# Side-chain changes in an antibody Fv against Hfq

The target was the RNA-binding protein Hfq from Alphaproteobacteria.

Target sequence: MDSHNVQDVFLSHLHTKRTPVTVFLMNGIRLLGTIDSFDKFSLVLRRDRHSQIVYKHTISTIVPLTVVQLFERQGSPQQGRTLSLRS

Starting Fv, numbered sequentially along each chain: VH: EVQLVESGGGLVQPGGSLRLSCAASGFTIIDNYMSWVRQAPGKGLEWVSLIIVYYGIKYYADSVKGRFTISRDNSKNTLYLQMNSLRAEDTAVYYCAREGVIDLRFALDVWGQGTLVTVSS VL: DIQMTQSPSSLSASVGDRVTITCQASQDVGSYLNWYQQKPGKAPKLLIYDASTLYTGVPSRFSGSGSGTDFTFTISSLQPEDIATYYCQQARQTKVTFGQGTKVEIK

This is the structural model for those sequences.
Amino acid sequence: MDSHNVQDVFLSHLHTKRTPVTVFLMNGIRLLGTIDSFDKFSLVLRRDRHSQIVYKHTISTIVPLTVVQLFERQGSPQQGRTLSLRS
Amino acid sequence: EVQLVESGGGLVQPGGSLRLSCAASGFTIIDNYMSWVRQAPGKGLEWVSLIIVYYGIKYYADSVKGRFTISRDNSKNTLYLQMNSLRAEDTAVYYCAREGVIDLRFALDVWGQGTLVTVSS
Amino acid sequence: DIQMTQSPSSLSASVGDRVTITCQASQDVGSYLNWYQQKPGKAPKLLIYDASTLYTGVPSRFSGSGSGTDFTFTISSLQPEDIATYYCQQARQTKVTFGQGTKVEIK
């Protein structure tokens, strides 16, 4: 994986952490699940025991349900710091 | 105890403006998807708007797009609905609601008691 | 947009009766189908999500079934406190839509 590819870093992080996501499709459909795998053109989204392939060109937005770690790492040169969530 | 409380409803003339507030307690809105749903007197439920609070990503029903703006103030744990260019058909009880936690499949699991907006000359 | 059609629009039944409400989507919604109860003058309450999963604290006399476009909501033994209007709602699209409601009354 190219370490400068923002998409690959983003997807790899979500996959590794098993972060739940909402995938908003261009046609107005939304999908809930975790990213099981991905390549250049597609991703596999798992929900419970079901898996489905989702082609990247059909995706409008991928929204992680827990995002604090991702934004901290992308926006900060200091690794290992964690943002506190508001309570 | 998880709670949502709407306020700001009232009587307003056609073409007028009104801002609704929804104060949340027992959870933080920044971690949630939040919606407005309305109900005209004697009628069914109609979804109005959704915000993915952390990112500020917003969606609107076609009937209100361009006239209504959903927003929030995370420091006050409060959701807003700015309603402009009001019409008689906007008369309804307005509810704020939380789209549920993980695995509730976007179900609206927490509702406020609603605030009445009447658009009449 | 996906339209949701409930049937019947109203019904009257006796305490202890089995009550069945149907909900039909104009397009496939998978299992993204929720049921709400709204008592007069009150906000809706979630009863069932994901077509058939009972929300926490909801009595077991309530149940749901179906997938795709055809869904059923059942009260196995109607109680006096179940007087309400019941709504189905699809959540497959970001632009969610509700059925028109089914008013349930006691004879």

All structures and binding outcomes were computed, not measured.

## 1. VH F106→M, VL D50→E and VL T94→I

This variant scored far below the starting design, the initial reference. In that design, VH F106 in CDR-H3 lay against Hfq T22, R30 and L32, VL D50 formed a salt bridge with Hfq R47, and VL T94 met Hfq F24 and G28. The variant could not be placed reliably, so its contacts offered no explanation.

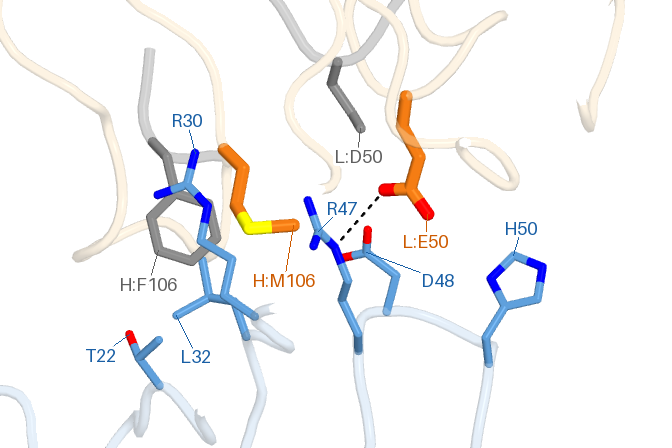
VH F106→M and VL D50→E near Hfq T22, R30, L32 and R47, with old side chains gray, new ones orange and target residues blue. The close-ups each come from a single predicted structure, whose polar contacts are dashed; the text counts only contacts that most of the models share.

## 2. VL T94→A

Alanine at this CDR-L3 position was predicted to bind worse. Like threonine, it touched Hfq F24 and made a backbone hydrogen bond with Hfq G28. The contacts did not explain the decline, although threonine's size or hydroxyl may have mattered.

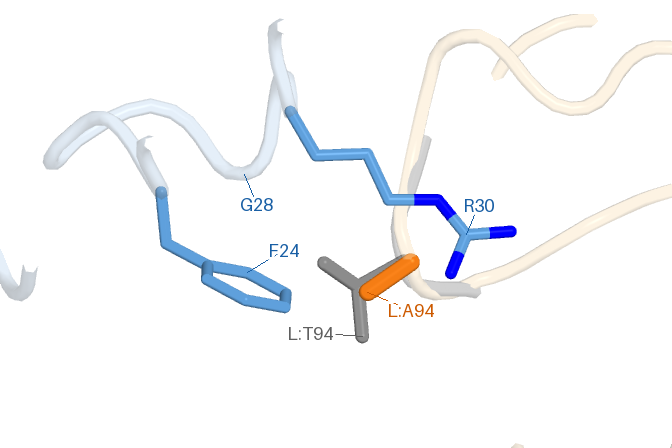
VL T94→A beside Hfq F24, G28 and R30.

## 3. VH Y33→K, I102→V and F106→R

These changes were expected to hurt greatly, and no dependable pose emerged. VH Y33 had hydrogen-bonded to Hfq T22, and VH I102 had covered Hfq P20 and L65. Replacing two aromatic rings with positive charges plausibly clashed with the largely nonpolar surface around Hfq R30.

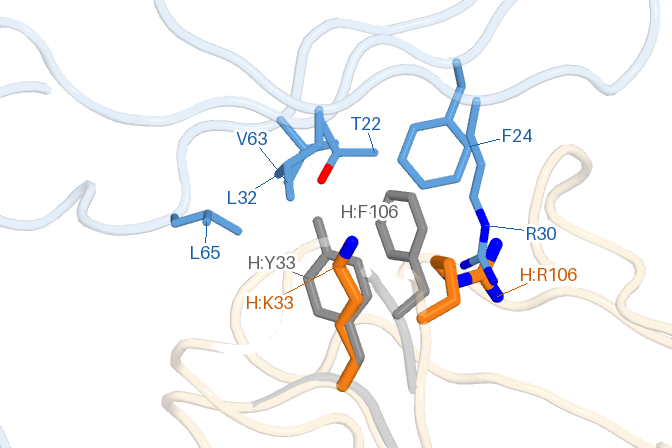
VH Y33→K and F106→R laid onto the earlier pose, near Hfq T22, F24, R30 and L32.

## 4. VH R105→Y

The variant scored above the reference and replaced it. Arginine had formed a salt bridge with Hfq D48 but lay close to the like charge of Hfq R47, whereas tyrosine only grazed Hfq L32 and R47. VH L104 took over Hfq P20 from VH I102 and hydrogen-bonded to Hfq R47 through its backbone. In this setting, the rearrangement of CDR-H3 may have outweighed the lost salt bridge.

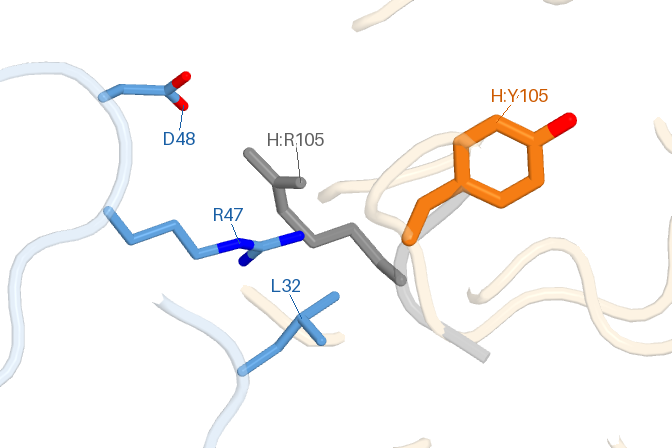
VH R105→Y beside Hfq L32, R47 and D48.

## 5. VH Y54→G, V101→I and Y105→R

Predicted binding was about the same, and the reference was kept. Glycine gave up the contact with Hfq V67, while VH Y55 gained a hydrogen bond to the Hfq P64 backbone. Isoleucine reached Hfq L32 as well as L65, and arginine recovered the bridge to Hfq D48. Gains and losses may have cancelled.

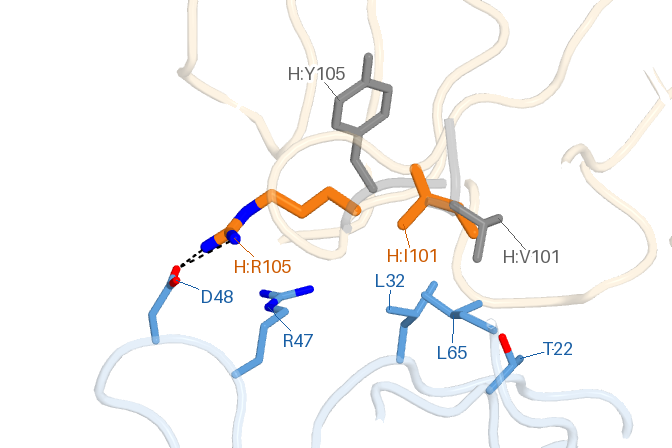
VH V101→I and Y105→R near Hfq L32, R47, D48 and L65.

## 6. VH Y105→R, VH F106→Y, VL Y32→N and VL Q93→F

This combination was predicted to bind better and became the reference. VL F93 rested on Hfq G28 and I29, which glutamine had only brushed. VH Y106 hydrogen-bonded to Hfq T22, VH R105 paired with Hfq D48, and VH V101 and L104 both reached Hfq L32. However, VL N32 lost tyrosine's bond to the Hfq L32 backbone, and VL D50 lost its salt bridge. Added nonpolar packing possibly compensated, but no single change could be credited.

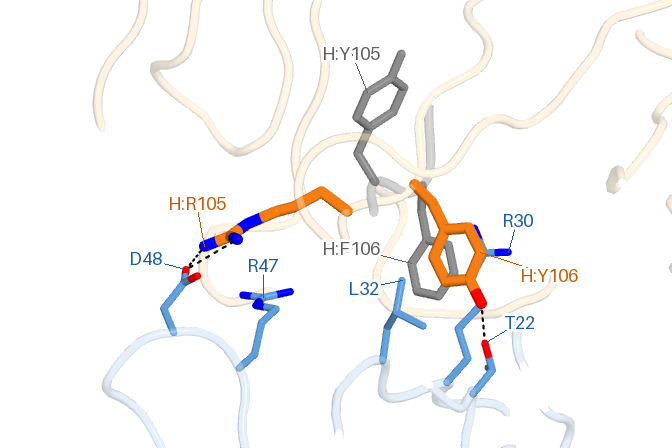
VH F106→Y and Y105→R near Hfq T22, R30, R47 and D48, with the old binder laid onto the new pose.

## 7. VH Y55→R, VH L104→V, VH Y106→N and VL N32→L

The variant scored far below the reference. VH R55 only skimmed Hfq V63, where tyrosine had packed. The shorter VH V104 lost Hfq P20, L32 and R47, and VH N106 retained only Hfq R30. VL L32 stayed marginal, as asparagine had been. The simultaneous loss of several nonpolar contacts was the likely cause.

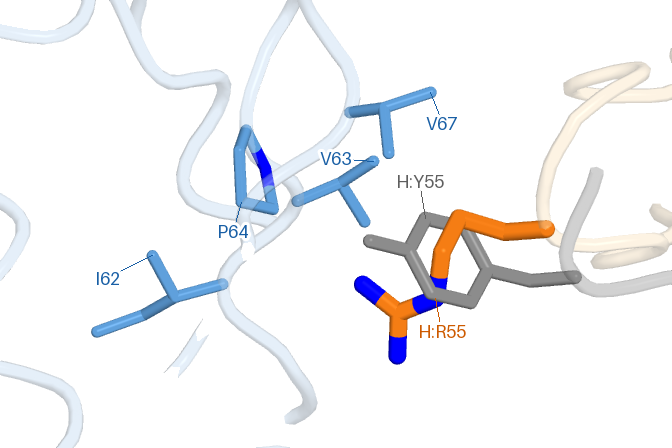
VH Y55→R beside Hfq I62, V63 and P64.

## 8. VH Y55→V, VH V101→N and VL R92→H

Much worse binding was predicted, and the pose moved. VH V55 no longer reached Hfq V63, polar VH N101 left Hfq L32 and L65, and VH L104 lost its packing. VL H92 kept arginine's contacts with Hfq I29 and R30, which suggested that the problem lay in VH.

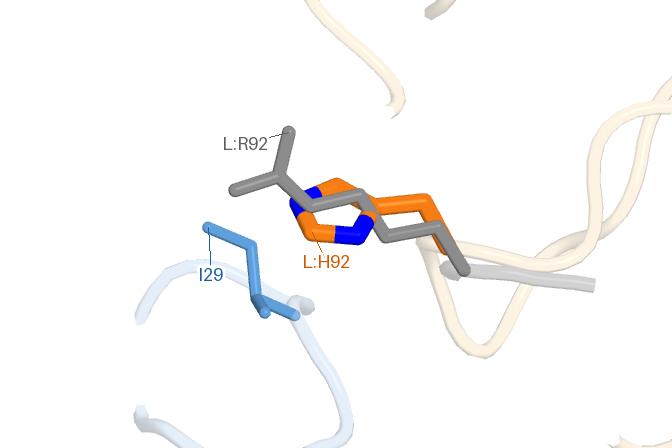
VL R92→H beside Hfq I29.

## 9. VH Y33→W, Y54→G and Y106→F

Together these changes were expected to help, and the variant became the reference. VH W33 in CDR-H1 and VH F106 each traded a hydrogen bond to Hfq T22 for packing against it, with tryptophan also covering Hfq F24. As in variant 5, glycine abandoned Hfq V67 while VH Y55 bonded to the Hfq P64 backbone, perhaps because CDR-H2 had more freedom. The individual contributions were not separated.

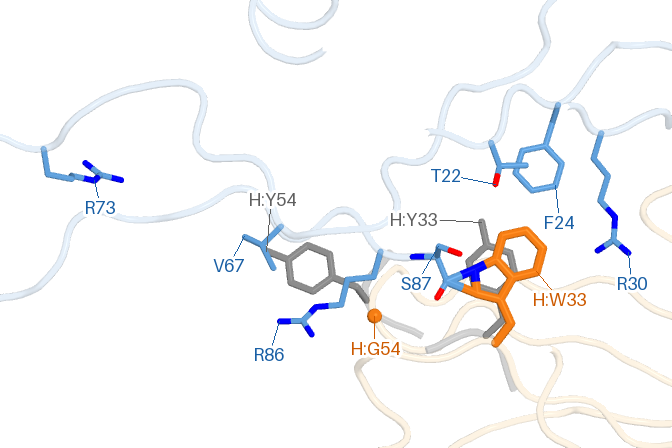
VH Y33→W and Y54→G near Hfq T22, F24 and V67.

## 10. VH I30→V, Y55→R, V101→A and L104→Y

The variant scored below the reference. VH position 30 made no lasting contact with either side chain. In an altered pose, VH R55 lost Hfq V63 and P64, VH A101 scarcely reached Hfq L32, and VH Y104 disengaged. New packing by VH I102 and a restored salt bridge from VL D50 to Hfq R47 apparently did not compensate.

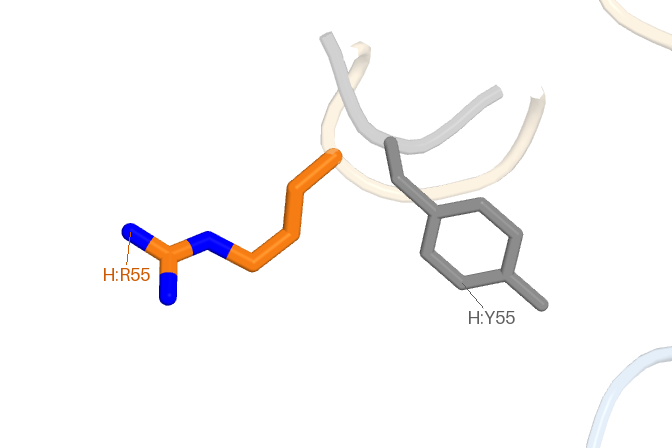
VH Y55→R, with the old binder laid onto the new pose and no target residue near enough to draw.

## 11. VH D31→Y, I57→P and E99→Y

This variant was predicted to bind far worse and had no trustworthy pose. VH D31 and I57 had made little or no contact, but VH E99 had formed a salt bridge with Hfq R30. Removing that charge was a plausible cause, though proline might also have distorted CDR-H2.

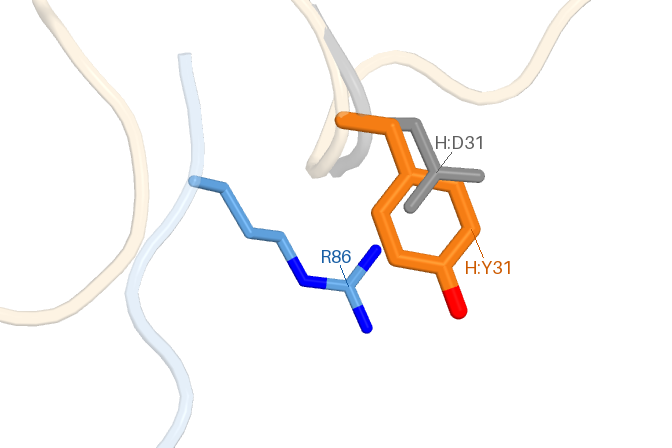
VH D31→Y laid onto the earlier pose, near Hfq R86.

## 12. VH Y55→W, VH Y59→R and VL F93→L

The changes were expected to hurt. VH W55 and VL L93 preserved their predecessors' contacts, but VH R59 left Hfq F24, and VL T94 lost one hydrogen bond to Hfq G28. Hfq F24 may have favored an aromatic neighbor over a charged one.

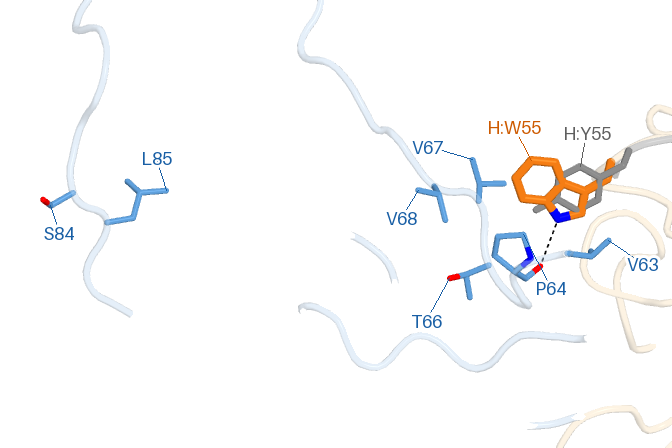
VH Y55→W near Hfq V63, P64 and T66.

## 13. VH R105→Y, VL F93→Q and VL T94→I

The variant fell far below the reference in score. VH Y105 gave up the bridge to Hfq D48, and VL Q93 lost Hfq I29 while bonding through its backbone to Hfq R30. VL I94 packed more widely but lacked threonine's side-chain bond to the Hfq G28 backbone. Since VH R105→Y alone had improved the prediction in variant 4, either its effect depended on context or the VL changes dominated.

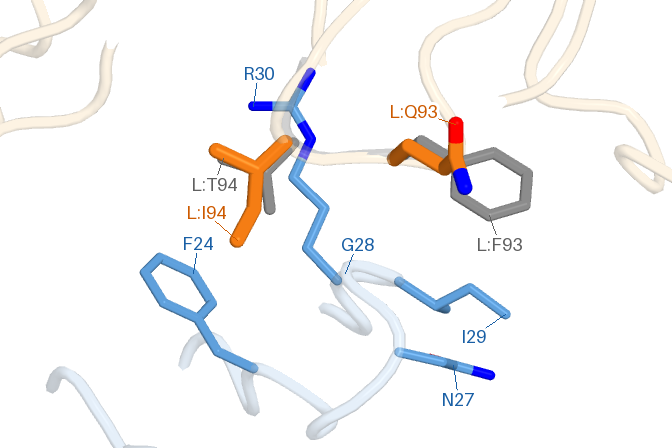
VL T94→I and F93→Q beside Hfq F24, G28, I29 and R30.

## 14. VH V101→N

This single change was predicted to weaken binding. Valine had packed on Hfq L32 and L65, whereas asparagine made no steady contact, and VH L104 also lost its hold on Hfq P20 and L32. As variant 8 had suggested, a polar amide seemed a poor partner for the two leucines.

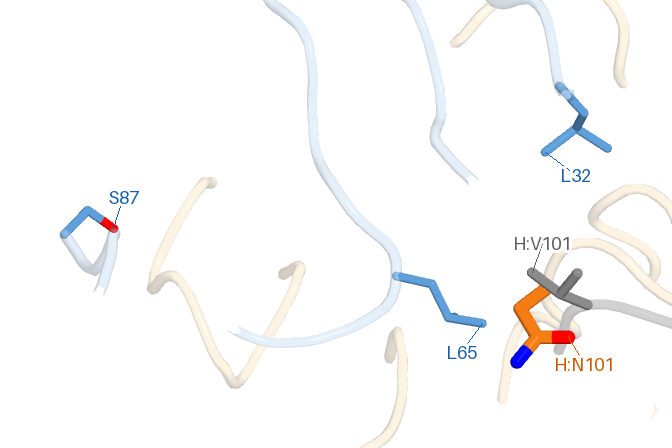
VH V101→N near Hfq L32 and L65.

## 15. VL R92→Y

The variant scored about level with the reference, which was retained. Both residues packed on Hfq I29 and shared a backbone hydrogen bond with Hfq R30. That bond needed no particular side chain, which probably explained the tolerance.

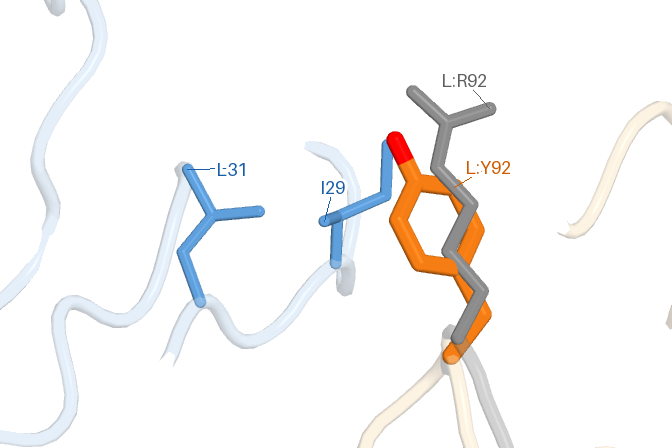
VL R92→Y beside Hfq I29 and L31.

## 16. VH I52→S

Serine was predicted to bind far worse. Isoleucine had packed against Hfq F24, but the small polar replacement made no stable contact, and VH Y55 lost its bond to Hfq P64. VH I52 therefore appeared both to cover the target's ring and to help position CDR-H2.

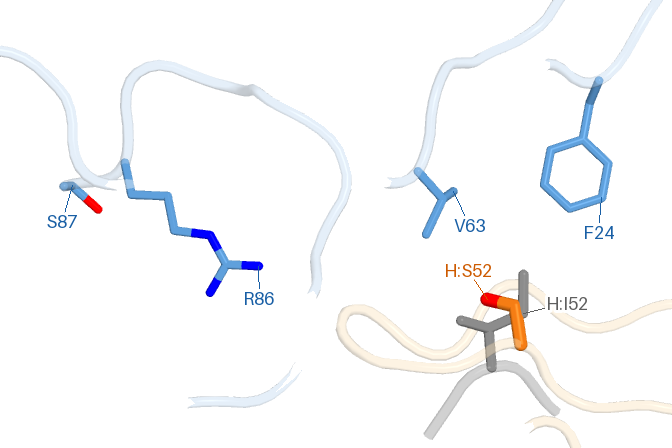
VH I52→S near Hfq F24 and V63.

## 17. VH G54→P, Y55→S and E99→H

These changes were expected to hurt severely. The pose shifted, and VH P54 met Hfq L65, T66 and V67. However, VH S55 lost tyrosine's packing and hydrogen bond, VH H99 lost the salt bridge to Hfq R30, and VH L104 lost contacts. Those losses probably outweighed the proline's gains.

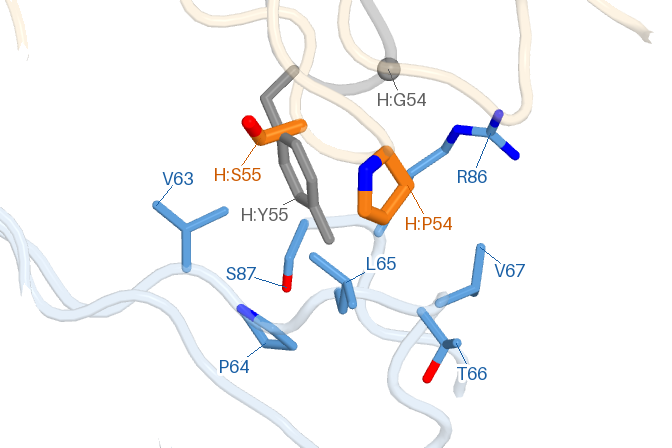
VH Y55→S and G54→P near Hfq V63, P64, L65 and V67.

## The resulting design and the target's preferences

Variant 9 was the best overall, scoring far above the start with a confidently predicted interface. It carried VH Y33→W, VH Y54→G, VL Y32→N and VL Q93→F, while VH R105 and F106 had returned to their original identities.

Final sequence: VH: EVQLVESGGGLVQPGGSLRLSCAASGFTIIDNWMSWVRQAPGKGLEWVSLIIVGYGIKYYADSVKGRFTISRDNSKNTLYLQMNSLRAEDTAVYYCAREGVIDLRFALDVWGQGTLVTVSS VL: DIQMTQSPSSLSASVGDRVTITCQASQDVGSNLNWYQQKPGKAPKLLIYDASTLYTGVPSRFSGSGSGTDFTFTISSLQPEDIATYYCQQARFTKVTFGQGTKVEIK

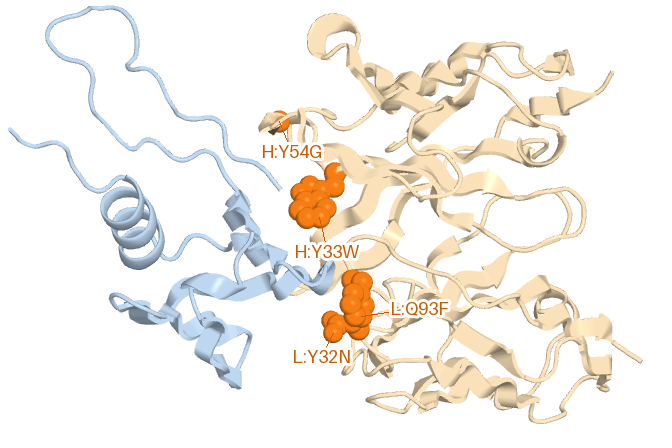
The final complex, with Hfq pale blue, the Fv pale orange and side chains differing from the start as orange spheres.

The predictions favored nonpolar coverage of the Hfq strands and adjoining loops. Single changes gave the clearest evidence, supporting VH I52 against Hfq F24, VH V101 against Hfq L32 and L65, and threonine over alanine at VL 94. Combined changes suggested aromatic residues at VH 33, 55, 59 and 106 and VL 93, leucine at VH 104, and an acidic VH E99 opposite Hfq R30. VL 92 accepted arginine or tyrosine, and the preference at VH 105 appeared to depend on its surroundings. The predictions argued against small polar residues at VH 52 and 101 and, less directly, against replacing the interface's aromatic rings with charged or short side chains.